# Exploring mutations in a nanobody against a sulfur carrier protein

The starting design is a 120-residue nanobody modelled against the molybdopterin synthase sulfur carrier subunit from Aeromicrobium. All structures and binding effects here are computed, not measured.

Target: MTRIRLFAAARHSVGRAEFGLEELDLNDPTTVGAIIEALSGYAPGARRVLEGCSVLVDGERRSSGGRVEGAQTVDLLPPFAGG

Starting nanobody: QVQLQESGGGLVQPGGSLRLSCAASGLSISIEPMSWYRQAPGKERELVATTIGKGGFAQYADSVKGRFTISRDNAKNTVSLQMNSLKPEDTAVYYCNLDIPSGYDAIHYWGQGTQVTVSS

A model of the two together, with the target as the first chain:
């Protein structure tokens, strides 16, 4: 099962460190962009933070259109924050 | 139980190099994010470098870009920090960190630290 993991400011903006992909109830196949859209609705202000993240699918950076089928992890890492 | 142990610190002259190593036990780190932090006397602990996943992704603080390289050896369950062109301002205790997300929260593991001193 694909785990969606949020780090640093991304974690704080959503209020949660981890999701299972099926919790987001997304269409198959799904993409990085669809995941970001779904997570953006979890808390006010989350979208701005999440849209700035690097997204890694099994450790490889992918753009918004990147697919996540068969991935073990999807990781959202904001850039190193000054504050 | 998960444990992190740093090694490789020491005294080095400006311009010199050191390679830090962090050995993890109790958990495979092959897909886990691993970070190096440092803390100089009287200052807050700061993030230096992060690597995540088997694809070699890495991020660096601006103050160390081009000089430091984080790497991972999954067979040895270790992460390393190659530090080149060292400067006095790199003097600090360096800590290895593991961030394990779990549902709503995360568990953070820290090593005990290894001292790096850059001085003539």
């Amino acid at each position: 099962m694909t785990r969606i993991r949020l780090f640093a400011a991304a974690r704080h903006s959503v209020g949660r460190a981890e999701f299972g992909l099926e919790e987001l109830d997304l269409n198959d196949p799904t993409t990085v962009g669809a995941i970001i859209e779904a997570l953006s609705g979890y808390a006010p202000g989350a979208r701005r933070v999440l849209e700035g993240c690097s997204v890694l699918v099994d450790g490889e950076r992918r753009s918004s259109g990147g697919r996540v089928e068969g991935a073990q992890t999807v990781d959202l890492l904001p850039p190193f924050a000054g504050g | 139980q998960v444990q992190l142990q740093e090694s490789g610190g020491g005294l080095v002259q400006p311009g010199g190099s050191l390679r830090l190593s962090c050995a993890a036990s109790g958990l495979s780190i092959s897909i886990e994010p691993m970070s190096w932090y440092r803390q100089a006397p009287g200052k807050e602990r700061e993030l230096v470098a992060t690597t995540i996943g088997k694809g070699g992704f890495a991020q660096y603080a601006d103050s160390v870009k081009g000089r430091f390289t984080i790497s991972r050896d999954n067979a040895k369950n270790t992460v390393s920090l190659q530090m080149n062109s060292l400067k006095p301002e790199d003097t600090a205790v360096y800590y290895c960190n593991l961030d394990i997300p779990s549902g709503y929260d995360a568990i953070h593991y820290w090593g005990q630290g290894t001292q790096v001193t850059v001085s003539s």

Numbering runs sequentially along each chain, without an antibody scheme. In CDR1, Glu32 forms a salt bridge with target Arg5, and Pro33 rests on target Phe7. In CDR2, Ile52 and Phe57 cover the strands around target Leu56, while binder Leu47, Thr50, Gln59 and Ala61 surround target Phe80. In CDR3, Asp99 pairs with target Arg11, and the Gly103–Tyr104 backbone hydrogen-bonds to the target's Ala17–Glu18 backbone. This design is the first lead.

## Gln59Ile/Pro101Ile/Tyr104Asp

This variant is predicted to bind much more weakly than the starting design. It replaces binder side chains lying against target Phe80 (Gln59), Arg5, Phe7 and Ala17 (Pro101), and Arg16 (Tyr104). No reliable complex emerges, so the new contacts are unknown.

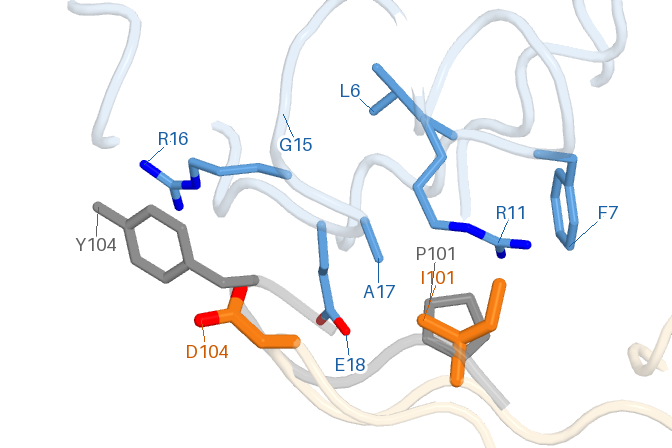
Pro101Ile and Tyr104Asp, with old side chains gray and new ones orange, near target Phe7, Arg16 and Ala17 in blue. Only one of the repeated predictions is pictured each time, with dashes for its possible hydrogen bonds; the text follows the consensus of the predictions, so the two can differ.

## Ile31Tyr/Pro33Asp/Phe57Met

These mutations are expected to hurt badly, and the variant cannot be placed with confidence. Binder Pro33 had touched target Phe7, where a charged aspartate may be poorly accommodated, though either other mutation could contribute.

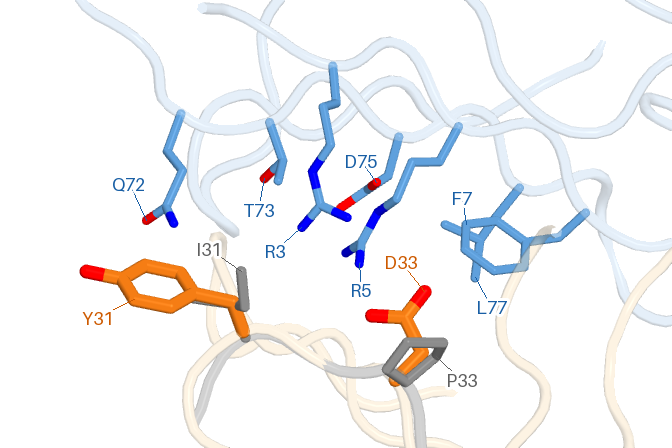
Pro33Asp and Ile31Tyr, overlaid on the earlier pose, near target Arg5, Phe7 and Asp75.

## Thr50Phe/Phe57Leu/Pro101Phe

The combination is predicted to weaken binding. Binder position 50 trades target Phe80 for Phe7, Leu77 and Ala81, while binder Phe101 additionally reaches target Glu18. However, binder Leu57 gives up target Ser54, and binder Ile52 loses target Leu56 and Leu77. The new rings may displace existing packing.

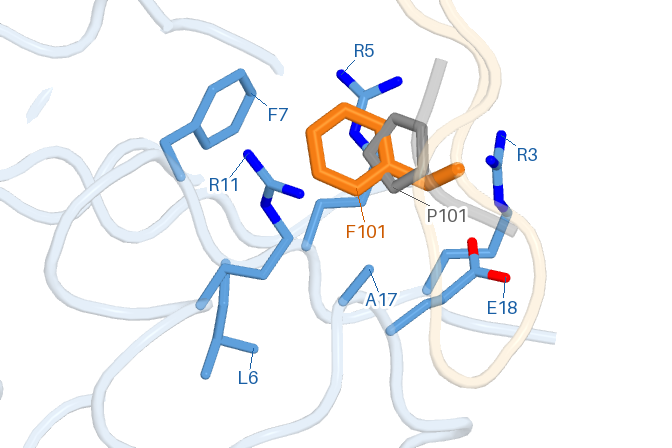
Pro101Phe near target Arg5, Phe7, Ala17 and Glu18.

## Phe57Ile/Ser102Asp/His108Gln

This variant is predicted to bind more tightly and becomes the current lead. Binder position 57 moves from target Ser54 and Leu56 to Arg61. Binder Ile31 and Lys54 now meet target Gly59, with Lys54 adding a backbone hydrogen bond, although some packing on target Asp75 and Phe80 is lost.

The new loop contacts may explain the gain. The CDR3 mutations offer no obvious reason: Gln108 only grazes target Arg11, and Asp102 puts a negative charge near target Glu18.

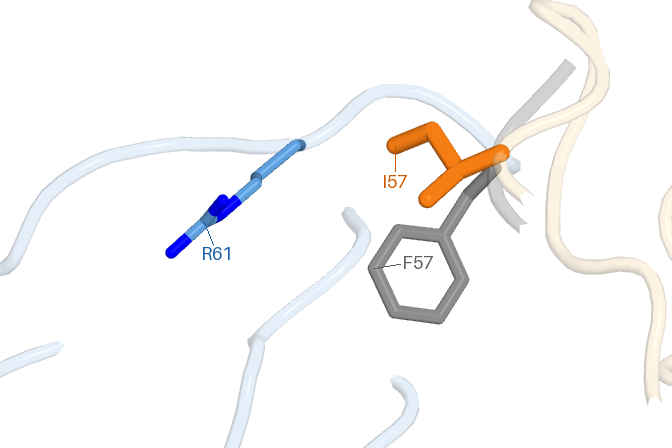
Phe57Ile beside target Arg61, with the old binder overlaid on the new pose.

## Pro33Leu/Ile52Leu/Ile57Phe

These mutations are expected to help, and all are carried forward. Binder Leu33 keeps proline's contacts with target Phe7 and Leu77, while binder Leu52 adds target Phe7. The restored Phe57 retains target Arg61 and also reaches Ser54 and Leu77. Nearby, binder Gln59 gains target Leu77 and a hydrogen bond to the target's Pro78 backbone. Fuller burial of this nonpolar patch is a plausible cause.

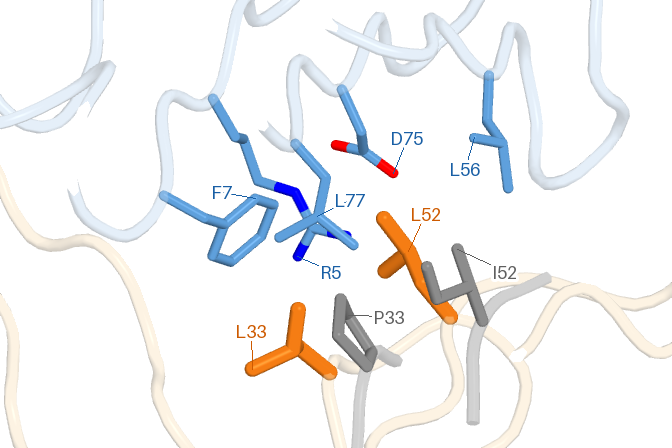
Ile52Leu and Pro33Leu near target Phe7, Leu56 and Leu77.

## Gly53Val/Gly103Leu

This pair is predicted to be severely damaging, leaving no trustworthy pose. Binder Gly53 had skimmed target Leu56 and Gly59, and binder Gly103 had bonded to the target backbone. Glycine permits tight spaces and unusual backbone angles, so either larger side chain might disturb its loop.

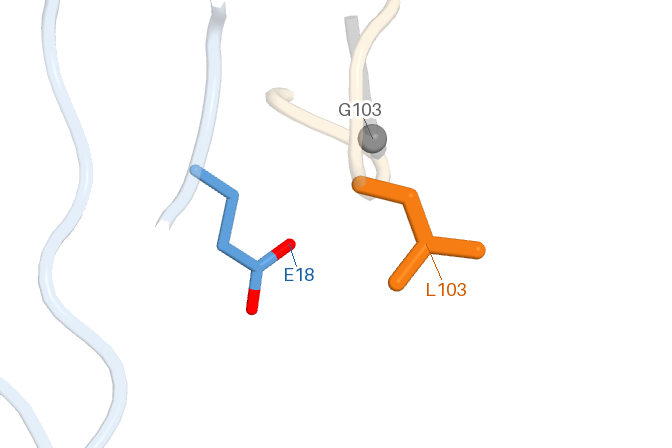
Gly103Leu beside target Glu18.

## Gly53Thr/Tyr104Glu

Weaker binding is predicted here. Binder Glu104 keeps the backbone bond to target Ala17 but loses tyrosine's packing against target Arg16, and forms no salt bridge in return. Binder Thr53 finds no consistent partner, while its neighbour Leu52 leaves target Phe7 and Leu77. Binder Glu32 also loses its bridge to target Arg5.

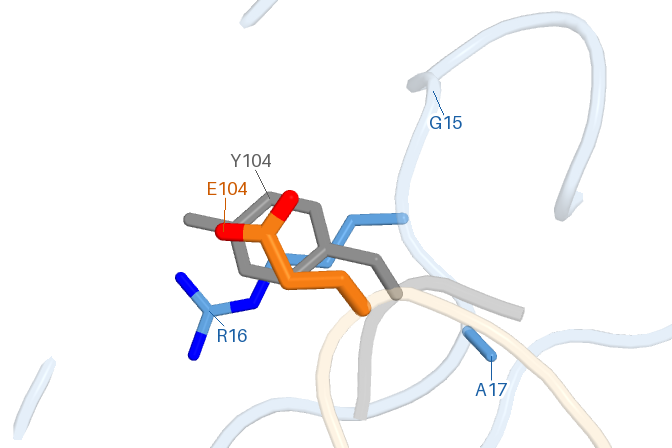
Tyr104Glu near target Gly15, Arg16 and Ala17.

## Gln59Met/Gly103Gln

These mutations are predicted to be tolerated, with no clear gain, so the current lead stays. Binder Gln103 preserves the backbone bonds to target Ala17 and Glu18, suggesting that glycine is not essential here. Binder Met59 still touches target Phe80 but loses target Leu77 and, lacking an amide, the hydrogen bond to target Pro78.

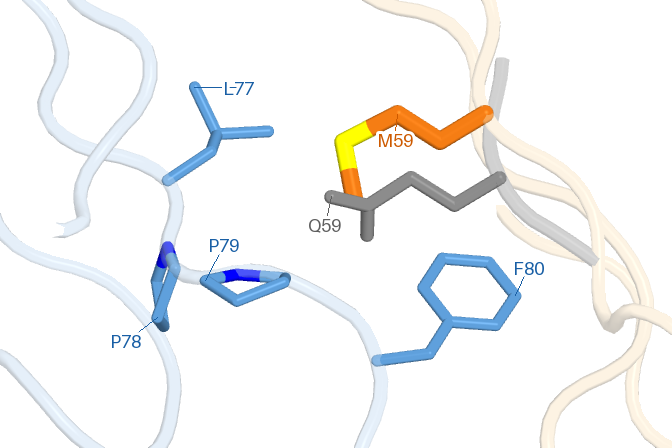
Gln59Met beside target Leu77, Pro78, Pro79 and Phe80.

## Glu32Gly/Phe57Leu/Pro101Asp

This set is predicted to weaken binding greatly. Binder Gly32 cannot form the salt bridge to target Arg5, and binder Leu57 reaches only target Leu56. Binder Asp101 gains a bridge to target Arg3 but sits against the like-charged target Glu18, and binder Gly103 loses its backbone pairing. The new ion pair apparently cannot repay these losses.

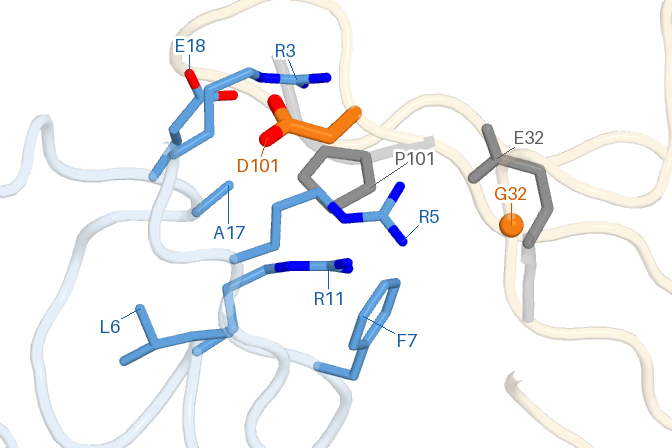
Pro101Asp and Glu32Gly near target Arg3, Arg5, Phe7 and Glu18.

## Leu52Tyr/Pro101Tyr/Tyr104Trp

The variant is expected to bind far more weakly, and its placement is uncertain. Each mutation enlarges a side chain already packed against the target, with binder Leu52 and Pro101 both meeting target Phe7. Crowding is a reasonable guess.

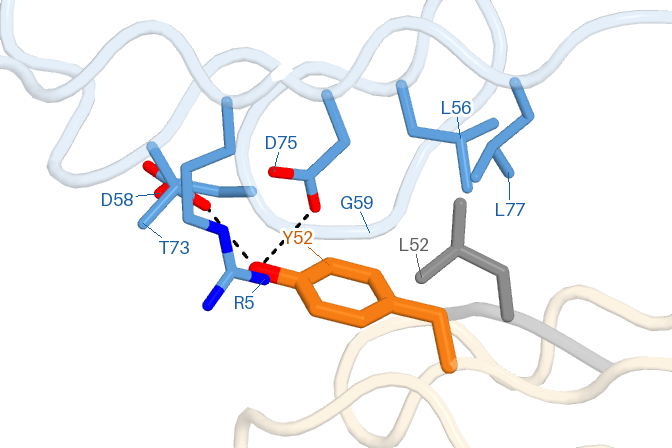
Leu52Tyr near target Leu56, Asp75 and Leu77.

## Ile31Thr/Gly55Tyr

This pair is predicted to be advantageous and enters the current lead. Binder Thr31 retains the backbone hydrogen bond to target Arg5. Where binder Gly55 hardly reached the target, tyrosine lies against target Gly59 and Glu60. Binder Thr50 and Ala106 pick up target Phe80 and Arg11, respectively, although binder Lys54 loses its backbone bond. The ring's broad surface may supply the gain, but the mutations are tested together.

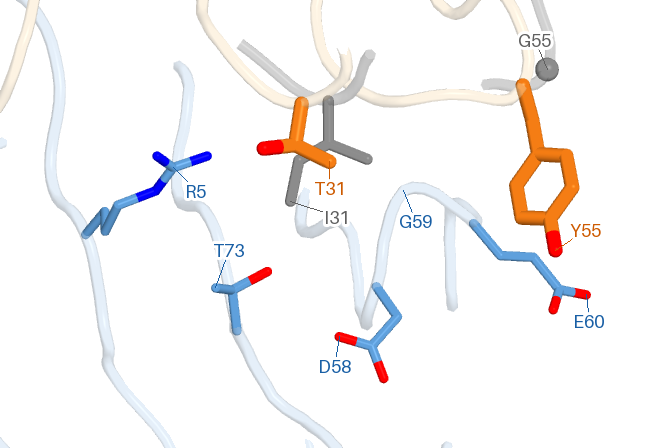
Ile31Thr and Gly55Tyr near target Arg5, Gly59 and Glu60.

## Tyr55Arg/Asp99Tyr/Tyr104Glu

These changes are expected to hurt substantially. Binder Arg55 keeps the loop contacts, but binder Tyr99 exchanges the salt bridge to target Arg11 for contacts with target Phe7 and Ala8. Binder Glu104 loses its backbone bond to target Ala17. Binder Asp105 takes over the bridge to Arg11, suggesting a CDR3 rearrangement that fails to compensate.

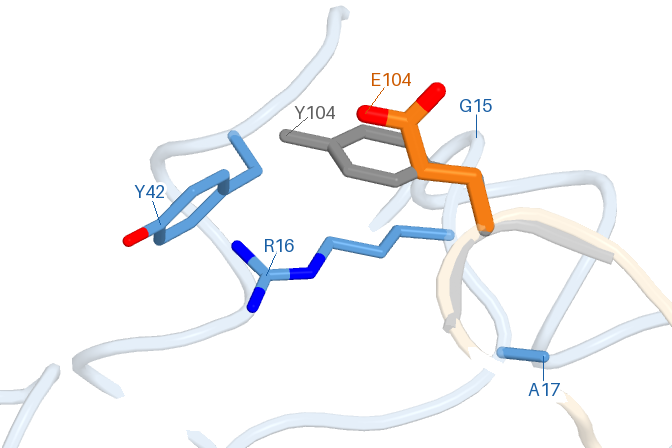
Tyr104Glu near target Arg16, Ala17 and Tyr42.

## Gly53Ala/Asp99Glu

Binding is predicted to be much weaker. Binder Glu99 keeps the bridge to target Arg11 and adds contacts with target Phe7 and Ala8, while binder Ala53 meets target Gly59. Only the contact between binder Leu52 and target Leu77 disappears, so the contacts do not readily explain such a large drop.

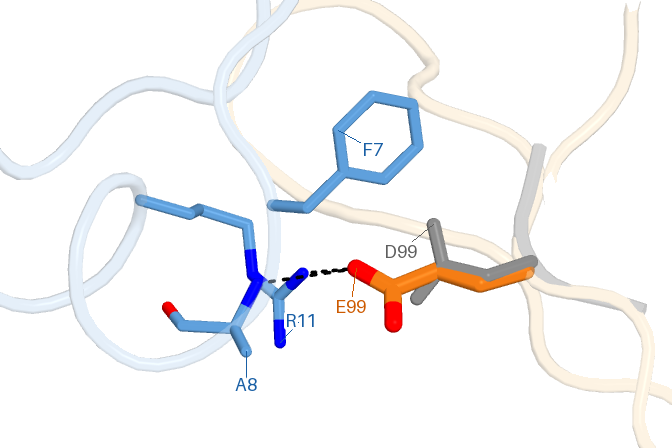
Asp99Glu near target Phe7, Ala8 and Arg11.

## Gly103Arg/Asp105Pro

The pair is predicted to be damaging. Binder Arg103 bridges to target Glu23 but approaches the positive target Arg16, and binder positions 103 and 104 lose their backbone bonds to the target. Binder Pro105 makes no lasting contact. Either repulsion or proline's rigidity could be pulling CDR3 out of register.

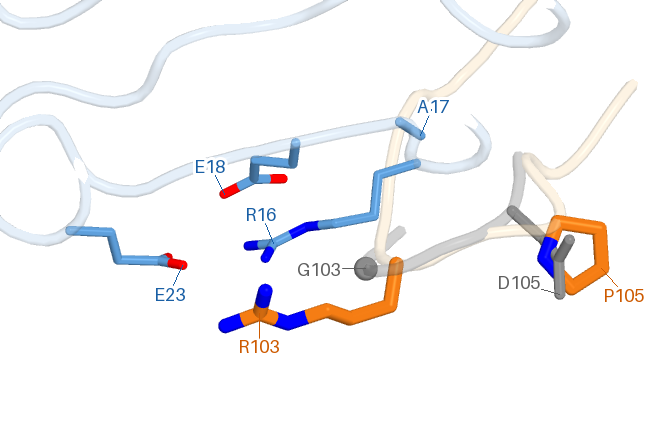
Gly103Arg and Asp105Pro near target Arg16, Ala17, Glu18 and Glu23.

## Tyr55Phe/Asp105Leu

Predicted binding is essentially unchanged, and the current lead is kept. Binder Phe55 covers target Gly59 and Glu60 as tyrosine does, suggesting that the hydroxyl is dispensable. Binder Leu105, like the aspartate before it, only brushes target Ala17.

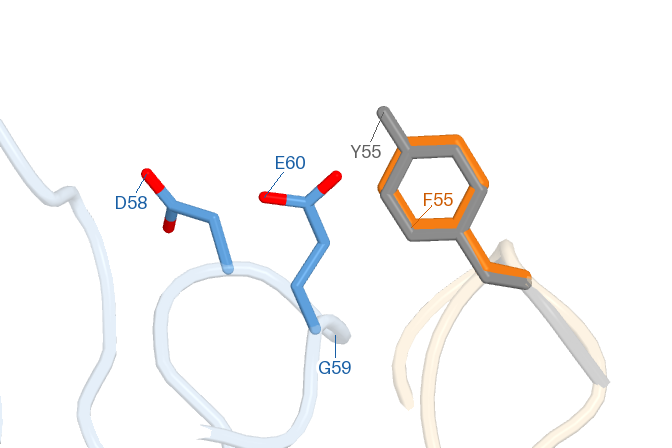
Tyr55Phe beside target Asp58, Gly59 and Glu60.

## Tyr55Gly/Asp99His

This variant is predicted to bind far more weakly. Removing the ring at binder position 55 gives up packing on target Gly59 and Glu60. Binder His99 touches target Phe7 but lacks the negative charge to pair with target Arg11. Either loss may contribute.

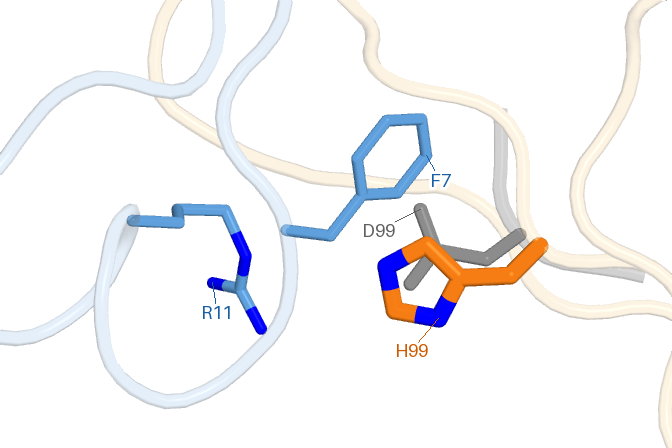
Asp99His near target Phe7 and Arg11.

## The resulting design

The best design carries Ile31Thr/Pro33Leu/Ile52Leu/Gly55Tyr/Ser102Asp/His108Gln, with position 57 back at phenylalanine. It is predicted to bind much more tightly than the start, through a confidently modelled interface.

Final nanobody: QVQLQESGGGLVQPGGSLRLSCAASGLSISTELMSWYRQAPGKERELVATTLGKYGFAQYADSVKGRFTISRDNAKNTVSLQMNSLKPEDTAVYYCNLDIPDGYDAIQYWGQGTQVTVSS

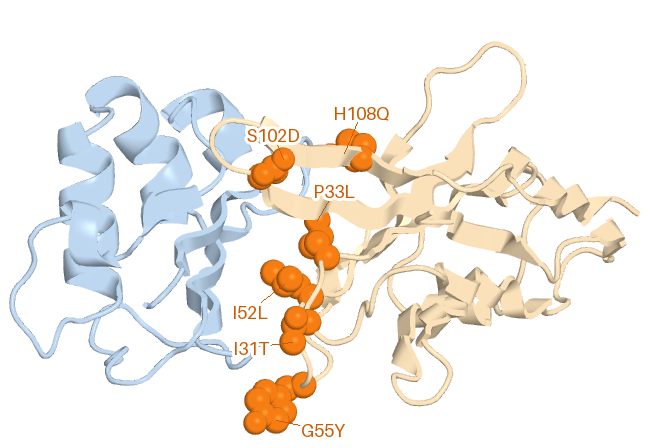
The whole final complex, with the target pale blue, the binder pale orange and side chains that differ from the start as orange spheres.

## What this target wants from a binder

Because mutations come in groups, preferences at single positions are inferences. The predictions favor nonpolar coverage of target Phe7, Leu56 and Leu77 by binder Leu33, Leu52 and Phe57. They also favor an aromatic ring at binder position 55 against target Gly59 and Glu60, and keep target Phe80 enclosed by binder positions 47, 50, 59 and 61.

Around this packing, the favored designs pair binder Glu32 with target Arg5 and binder Asp99 with target Arg11. In CDR3, they retain compact Pro101, Tyr104 against target Arg16, and backbone bonds to target Ala17 and Glu18.

The predictions argue against enlarging binder Gly53 or replacing binder Asp99, Pro101 or Tyr104, since every variant doing so fares worse. They also disfavor new salt bridges gained at the expense of CDR3's backbone pairing.